User: How can a small protein hold on to a site that combines an exposed strand edge, greasy side chains and charged loops? The target is a ferrous iron transporter FeoA-like domain-containing protein from Bacillota, possibly just one domain of it.

Target: MKYCRHMADLSPGDRAVVTDICMNTDMRRRLQDMGLIEGTLVECVGISPLGDPCAYLIRRTVIALRKEDASQVRIRLVA

Starting minibinder: SNELIKALGEIGNLKINLGDDEEENNRILREQKALVKEIGKKVKTKEEKKILRSWLKWFRRILKFIKRHMEKENKVLDELIKEVEKIIKELQ

Structure prediction before any mutation:
């Protein structure tokens, strides 16, 4: 059973919709500039075997993010 | 050991636009290709080779995902994928 509340909880191939961005750092602005905002579809592309980072598809950008940043992005899984 | 992990972090600092941003994408991809080649020559121990091989398989997966979804074919990306595959083979 999969209960993904944050983007960092996604497994490869999972897709989710952003519900809230809880960070208040420069990273927030950078992510928002690429379109990471409430309502945006994201996909987990793959998880590094070192455990960090993970690659995500956000709109038209593939970006690697650390777990500490991805865990501050709330999501709802897409069925 | 720490140097390998740090170098892999530099290579994996990935941000590629799937649309028409060829100049910036190619700058990033060329940097990654140079770094992958360099680290492939420097790893010596069995443990370092195992770590690198496993990491490169992950990196290859991400690069192939980008290739599949990119709007326009990208020769620099194709070359990077081939280099990664070559090193994976050499490590096993």
């Amino acid at each position: 059973m999969k209960y993904c509340r944050h983007m960092a909880d996604l497994s490869p191939g999972d897709r989710a919709v952003v519900t809230d961005i809880c960070m208040n750092t420069d990273m927030r602005r950078r992510l928002q500039d690429m379109g990471l905002i409430e309502g945006t579809l994201v996909e987990c592309v793959g998880i590094s075997p070192l455990g960090d980072p993970c690659a995500y598809l956000i709109r038209r950008t593939v970006i690697a993010l650390r777990k500490e940043d991805a865990s501050q992005v709330r999501i709802r899984l897409v069925a | 050991s720490n140097e390998l992990i740090k170098a892999l972090g530099e290579i994996g600092n990935l941000k590629i636009n799937l649309g028409d941003d060829e100049e910036e994408n190619n700058r990033i991809l060329r940097e990654q290709k140079a770094l992958v080649k360099e680290i492939g020559k420097k790893v010596k121990t069995k443990e370092e080779k195992k770590i690198l091989r496993s990491w490169l398989k992950w990196f290859r997966r991400i690069l192939k995902f980008i290739k599949r979804h990119m709007e326009k074919e990208n020769k620099v990306l194709d070359e990077l994928i081939k280099e990664v595959e070559k090193i994976i083979k050499e490590l096993q």

Reply: It has to satisfy backbone hydrogen bonds and cover nonpolar surface without burying unpaired charges. At the start, binder L14, I16 and L18 pair with the backbone of target A64, V62 and R60, while the binder's third helix lies across target V45 to L50. All structures and effects here are computed, by comparing predicted interfaces, rather than measured.

User: What do the binder mutations K15→V and R61→Y do?

Reply: They are predicted to be neutral, so the starting design remains the incumbent. On the binder's strand, valine rests against target I63 as lysine does. In the third helix, tyrosine makes fuller contact with target V45, for no net gain.

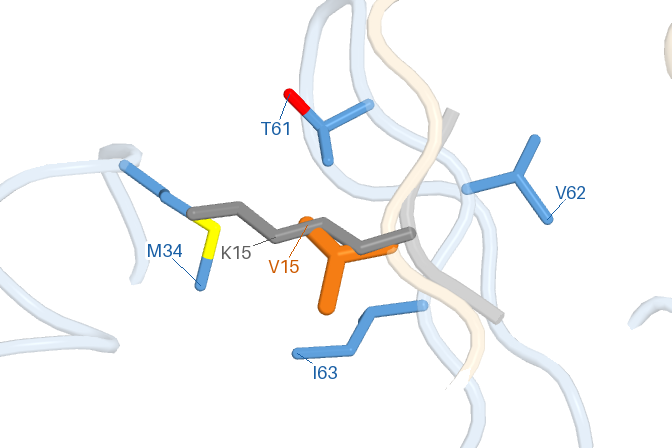
K15→V beside target M34, T61 and I63, with the old side chain gray, the new one orange and target residues blue. Each close-up shows one of several predicted models, with close polar atoms joined by dashes; the text follows the consensus of the predictions, so the two can differ.

User: And N17→P with F65→K?

Reply: This mutant is a far poorer predicted binder, with no reliable placement. Binder F65 ordinarily covers target V45, L57 and V62, a greasy patch ill suited to lysine. N17 only grazes the target, but proline could distort the binder's strand.

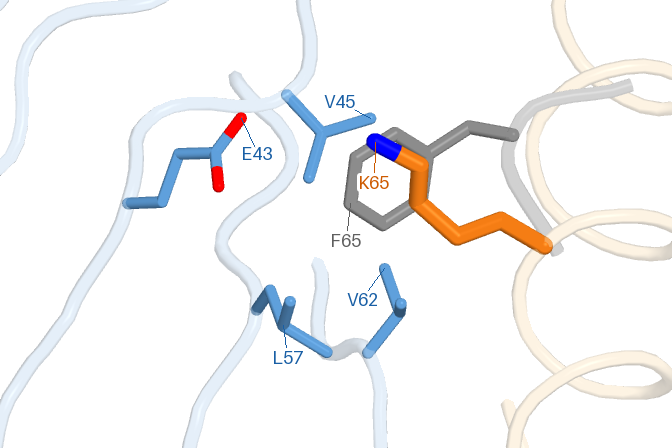
F65→K near target V45, L57 and V62.

User: What about G9→I, I28→V and W55→F?

Reply: The set is predicted to be helpful and becomes the incumbent. In the first helix, I9 just reaches target D52 and R66, where glycine makes no steady contact. F55 keeps target L50 but gives up P49, and position 28 stays off the interface. Binder K15 also gains target T61. No single mutation can take the credit.

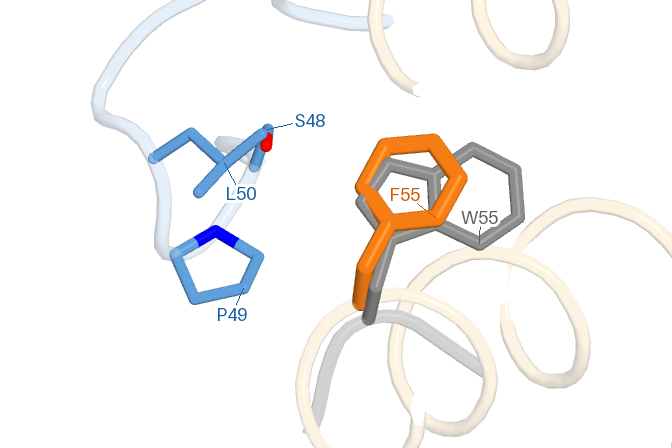
W55→F beside target S48, P49 and L50.

User: How do G12→R, F55→V and W58→M fare?

Reply: They are predicted to be strongly deleterious. Binder W58 lies along target G46 to P49 and hydrogen-bonds to the backbone of target I47; methionine covers less and loses that bond. V55 trades target L50 for P49, and R12 brings a positive charge close to target R66, probably adding repulsion.

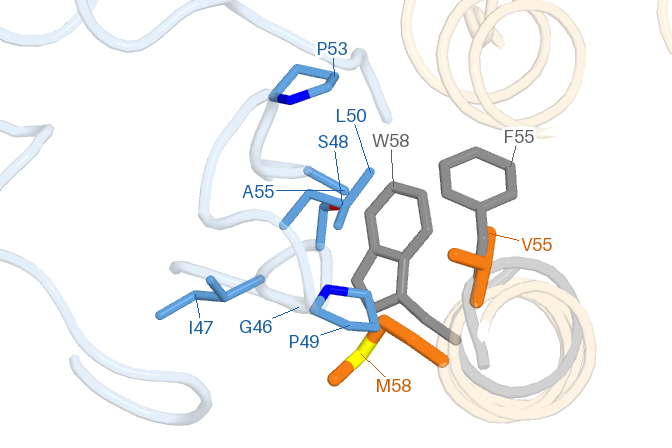
W58→M and F55→V along target G46 to L50.

User: And K15→E, I16→L, I62→M and F65→Y?

Reply: These are predicted to be very harmful. No dependable pose emerges, so the new contacts are unknown. Both the pairing strand and the helix face over target V45, A55 and L57 change, and either could be responsible.

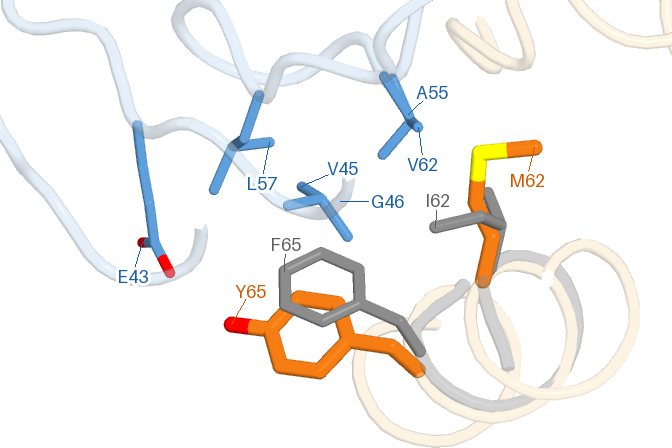
F65→Y and I62→M, overlaid on the incumbent's pose, near target V45, A55 and L57.

User: What comes of E10→D, N13→T, K15→A and G19→E?

Reply: The mutant is a better predicted binder, and all four carry forward. Loop residue E19 forms a salt bridge with target R60, replacing the one from binder E71. D10 and T13 brush target R66, while A15 keeps target M34 and releases T61 and I63. Binder I9 and L14 settle against target D52 and A64 respectively, suggesting a closer fit.

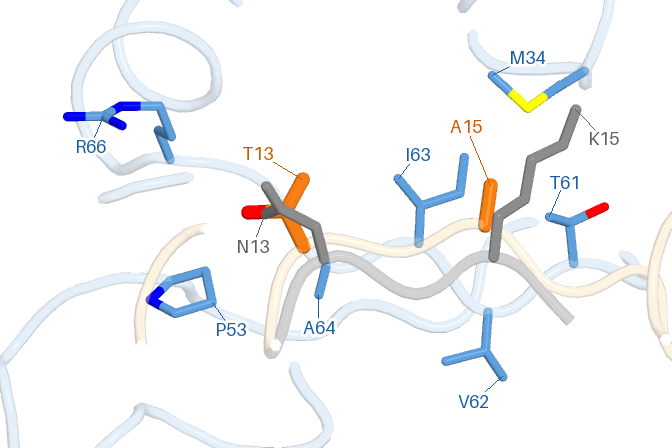
K15→A and N13→T near target M34, I63, A64 and R66.

User: Suppose the mutations are D10→I, T13→W, I16→Q and F65→L.

Reply: That combination is predicted to be highly deleterious, and its position is uncertain. It removes an acid near target R66, adds bulk to a loop, makes the strand more polar and shrinks the side chain that covers target V45, L57 and V62.

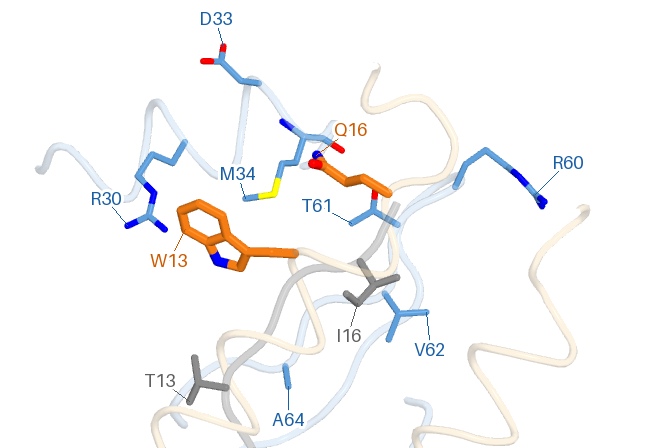
I16→Q and T13→W, overlaid on the incumbent's pose, with target M34, V62 and A64.

User: What about L14→F with F65→K?

Reply: The result is a much poorer predicted binder. F14 preserves the backbone bond to target A64, whereas K65 retains only target V45, losing L57 and V62. That lost nonpolar cover seems the likelier cause.

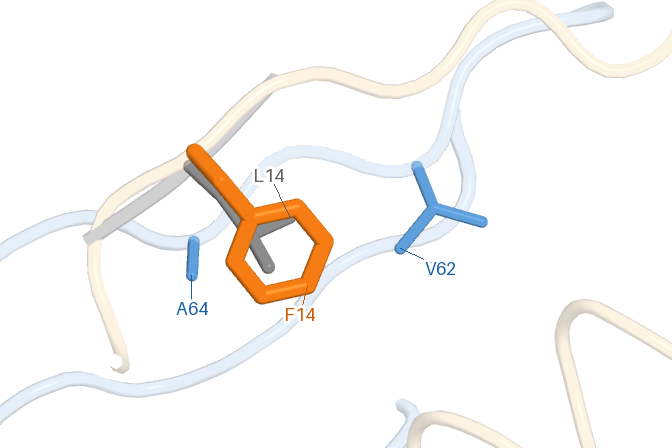
L14→F beside target V62 and A64.

User: And T13→V, F55→E and W58→F?

Reply: They are predicted to be harmful. F58 touches the same residues as tryptophan but has no ring NH to donate to target I47. New hydrogen bonds from E55 to target S48 and L50, and V13 contacts with target P53 and R66, apparently do not compensate.

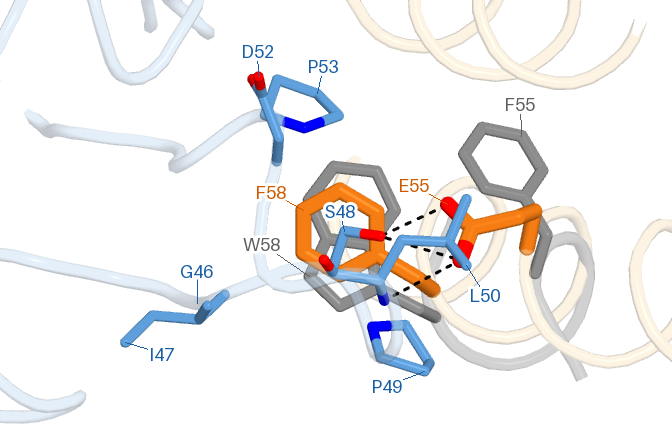
W58→F and F55→E near target I47, S48 and L50.

User: What if A15→K, E19→G and F55→W restore those starting residues?

Reply: The reversion is predicted to be deleterious. K15 regains target T61 and I63, and W55 still meets target L50. G19 loses the salt bridge to target R60, and although binder E71 takes it over, position 19 may be the better place for the acid.

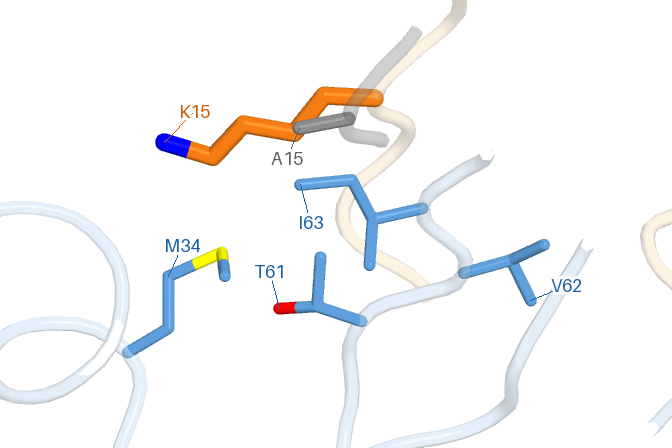
A15→K beside target M34, T61 and I63.

User: How about L8→M, T13→D, E19→D and I62→Y?

Reply: This is a far poorer predicted binder, lacking a trustworthy pose. Tyrosine may be too large where I62 fits against target V45 and A55, and the shorter D19 may struggle to reach target R60.

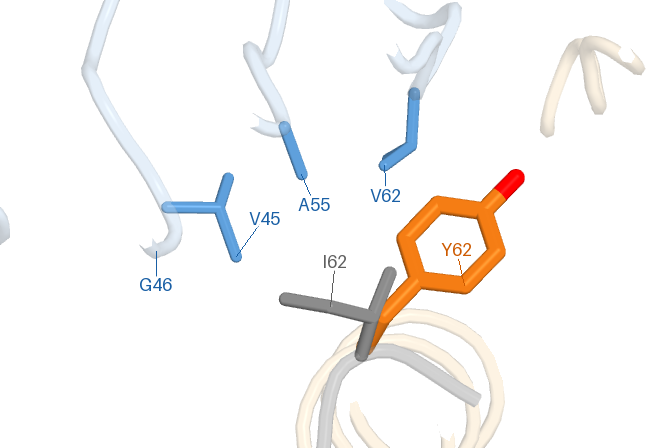
I62→Y near target V45, A55 and V62.

User: And I16→Q with W58→I?

Reply: The pair is predicted to be very harmful, leaving the binding arrangement unresolved. Isoleucine cannot supply tryptophan's broad face or its bond to target I47, and glutamine may unsettle the strand opposite target V62.

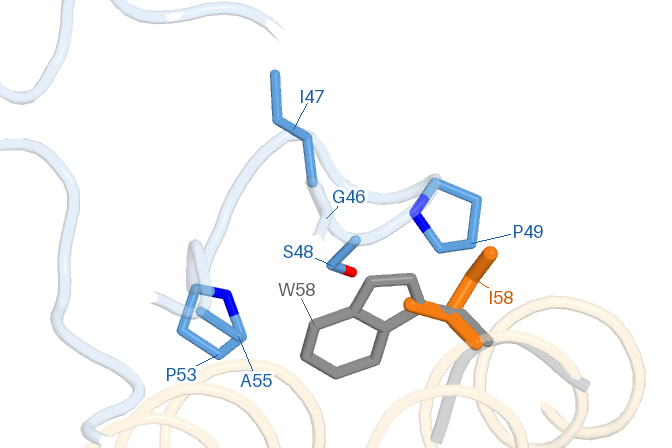
W58→I, overlaid on the incumbent's pose, by target G46 to P49.

User: What do D10→N, L18→Y, F55→L and F65→H do?

Reply: They are predicted to be strongly deleterious, with no credible complex to inspect. In the incumbent, L18 and F65 both cover target V62, so more polar rings there may spoil a shared hydrophobic patch.

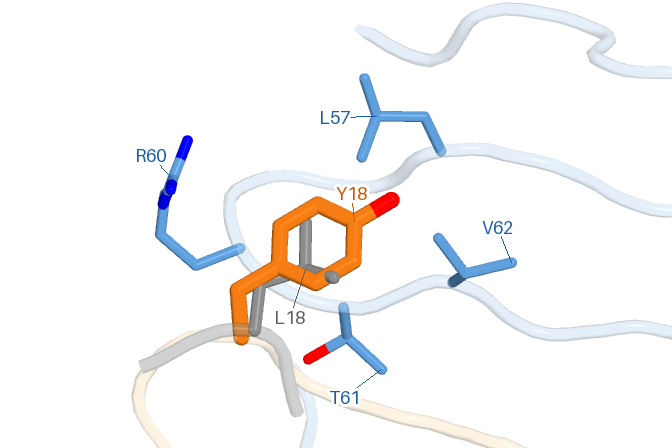
L18→Y, overlaid on the incumbent's pose, near target L57, R60 and V62.

User: And I9→K, I16→L, N17→H and L18→S?

Reply: The mutant is a much poorer predicted binder. K9 adds target L50 and P53, and H17 reaches target M34, but S18 leaves target V62 and binder L14 loosens against target A64. The new contacts seem worth less than the nonpolar packing lost.

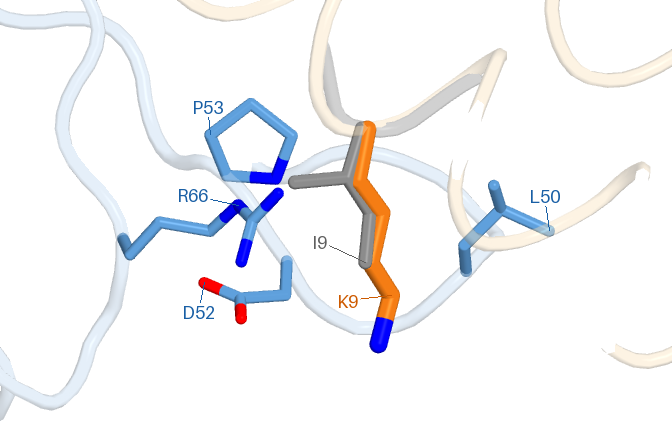
I9→K among target L50, D52, P53 and R66.

User: What happens with L8→Y, I9→M, L18→H and E19→H?

Reply: Together they are predicted to be severely harmful. The backbone bonds to target R60 and A64 disappear, as does the salt bridge from position 19. Binder positions 8 and 55 both leave target L50. Fresh contacts elsewhere suggest that the binder shifts at the expense of strand pairing.

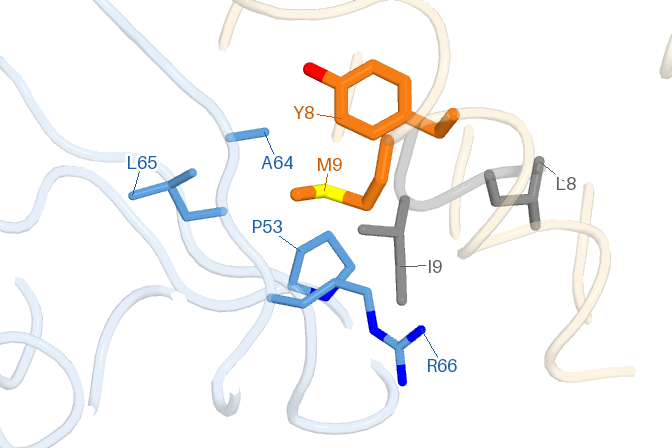
I9→M and L8→Y near target P53 and R66, with the incumbent overlaid on the new pose.

User: And G12→L, L14→D, I16→Y and F65→L?

Reply: This mutant is a far poorer predicted binder and cannot be placed with confidence. Aspartate puts a charge where L14 rests on nonpolar target V62 and A64. The larger L12 and Y16 may crowd the strand pairing, and L65 may cover less than phenylalanine does.

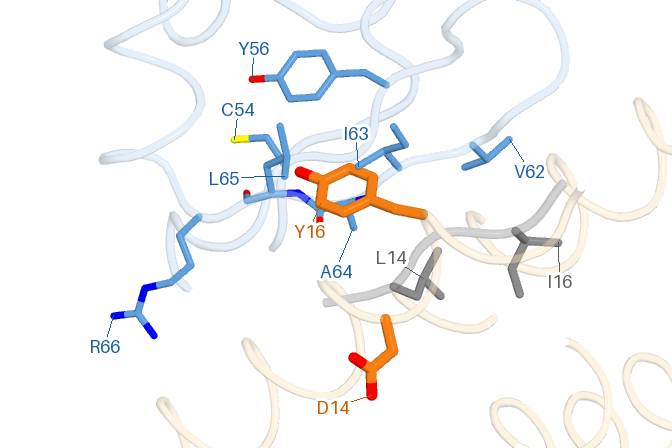
I16→Y and L14→D, overlaid on the incumbent's pose, near target V62, I63 and A64.

User: How about T13→E and I51→F?

Reply: These are predicted to be highly deleterious. E13 gains a salt bridge to target R66, but binder I9, L14 and A15 lose their packing against target D52, A64 and M34 respectively. F51 has no steady target contact, so any effect it has is probably indirect.

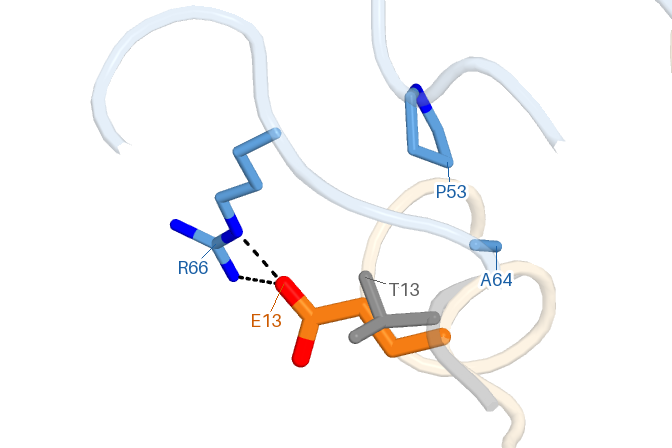
T13→E near target P53, A64 and R66.

User: And L14→F with Q32→R?

Reply: The pair is predicted to be beneficial and is kept. F14 holds the backbone bond and packing at target A64, while R32 stays off the interface. Elsewhere, binder I5 gains target L50, and binder R61 hydrogen-bonds to the backbone of target V45. The mutated residues' own contacts do not explain the gain, but tolerance of F14 points to K65 as the problem in the earlier mutant that combines those two.

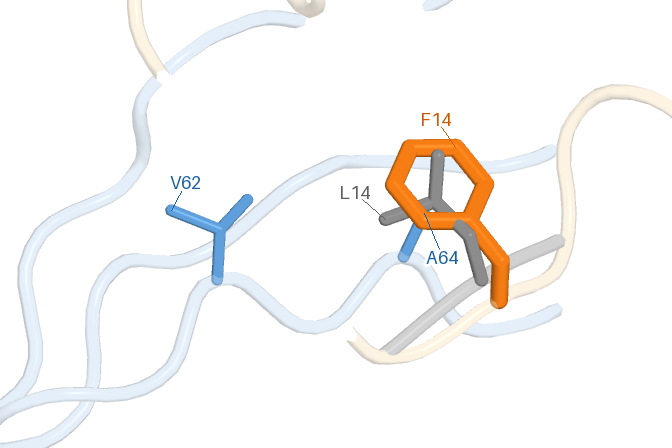
L14→F next to target V62 and A64.

User: Which design comes out best, and what does this target want from a binder?

Reply: That last mutant, a far better predicted binder than the start, with a confidently modelled interface: SNELIKALIDIGTFAINLEDDEEENNRVLRERKALVKEIGKKVKTKEEKKILRSFLKWFRRILKFIKRHMEKENKVLDELIKEVEKIIKELQ

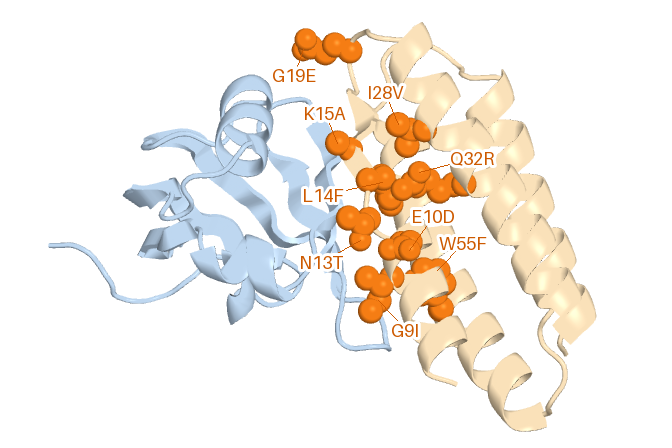
The whole final complex, with the target pale blue, the binder pale orange and side chains that differ from the start as orange spheres.

The predictions favor a binder strand whose positions 14, 16 and 18 pair with the backbone of target A64, V62 and R60 and carry nonpolar side chains, here phenylalanine, isoleucine and leucine. On the third helix, they favor W58 for its broad face and its bond to target I47, I62 against target V45 and A55, and F65 over target V45, L57 and V62. Binder I5, L8 and F55 gather around target L50, while at the rim binder D10 and E19 meet target R66 and R60 respectively.

They disfavor replacing binder W58 or F65, putting polar side chains at 14, 16 or 18, and adding rim contacts at the cost of central packing. Every mutant combines several mutations, so the preference at any one position remains an inference.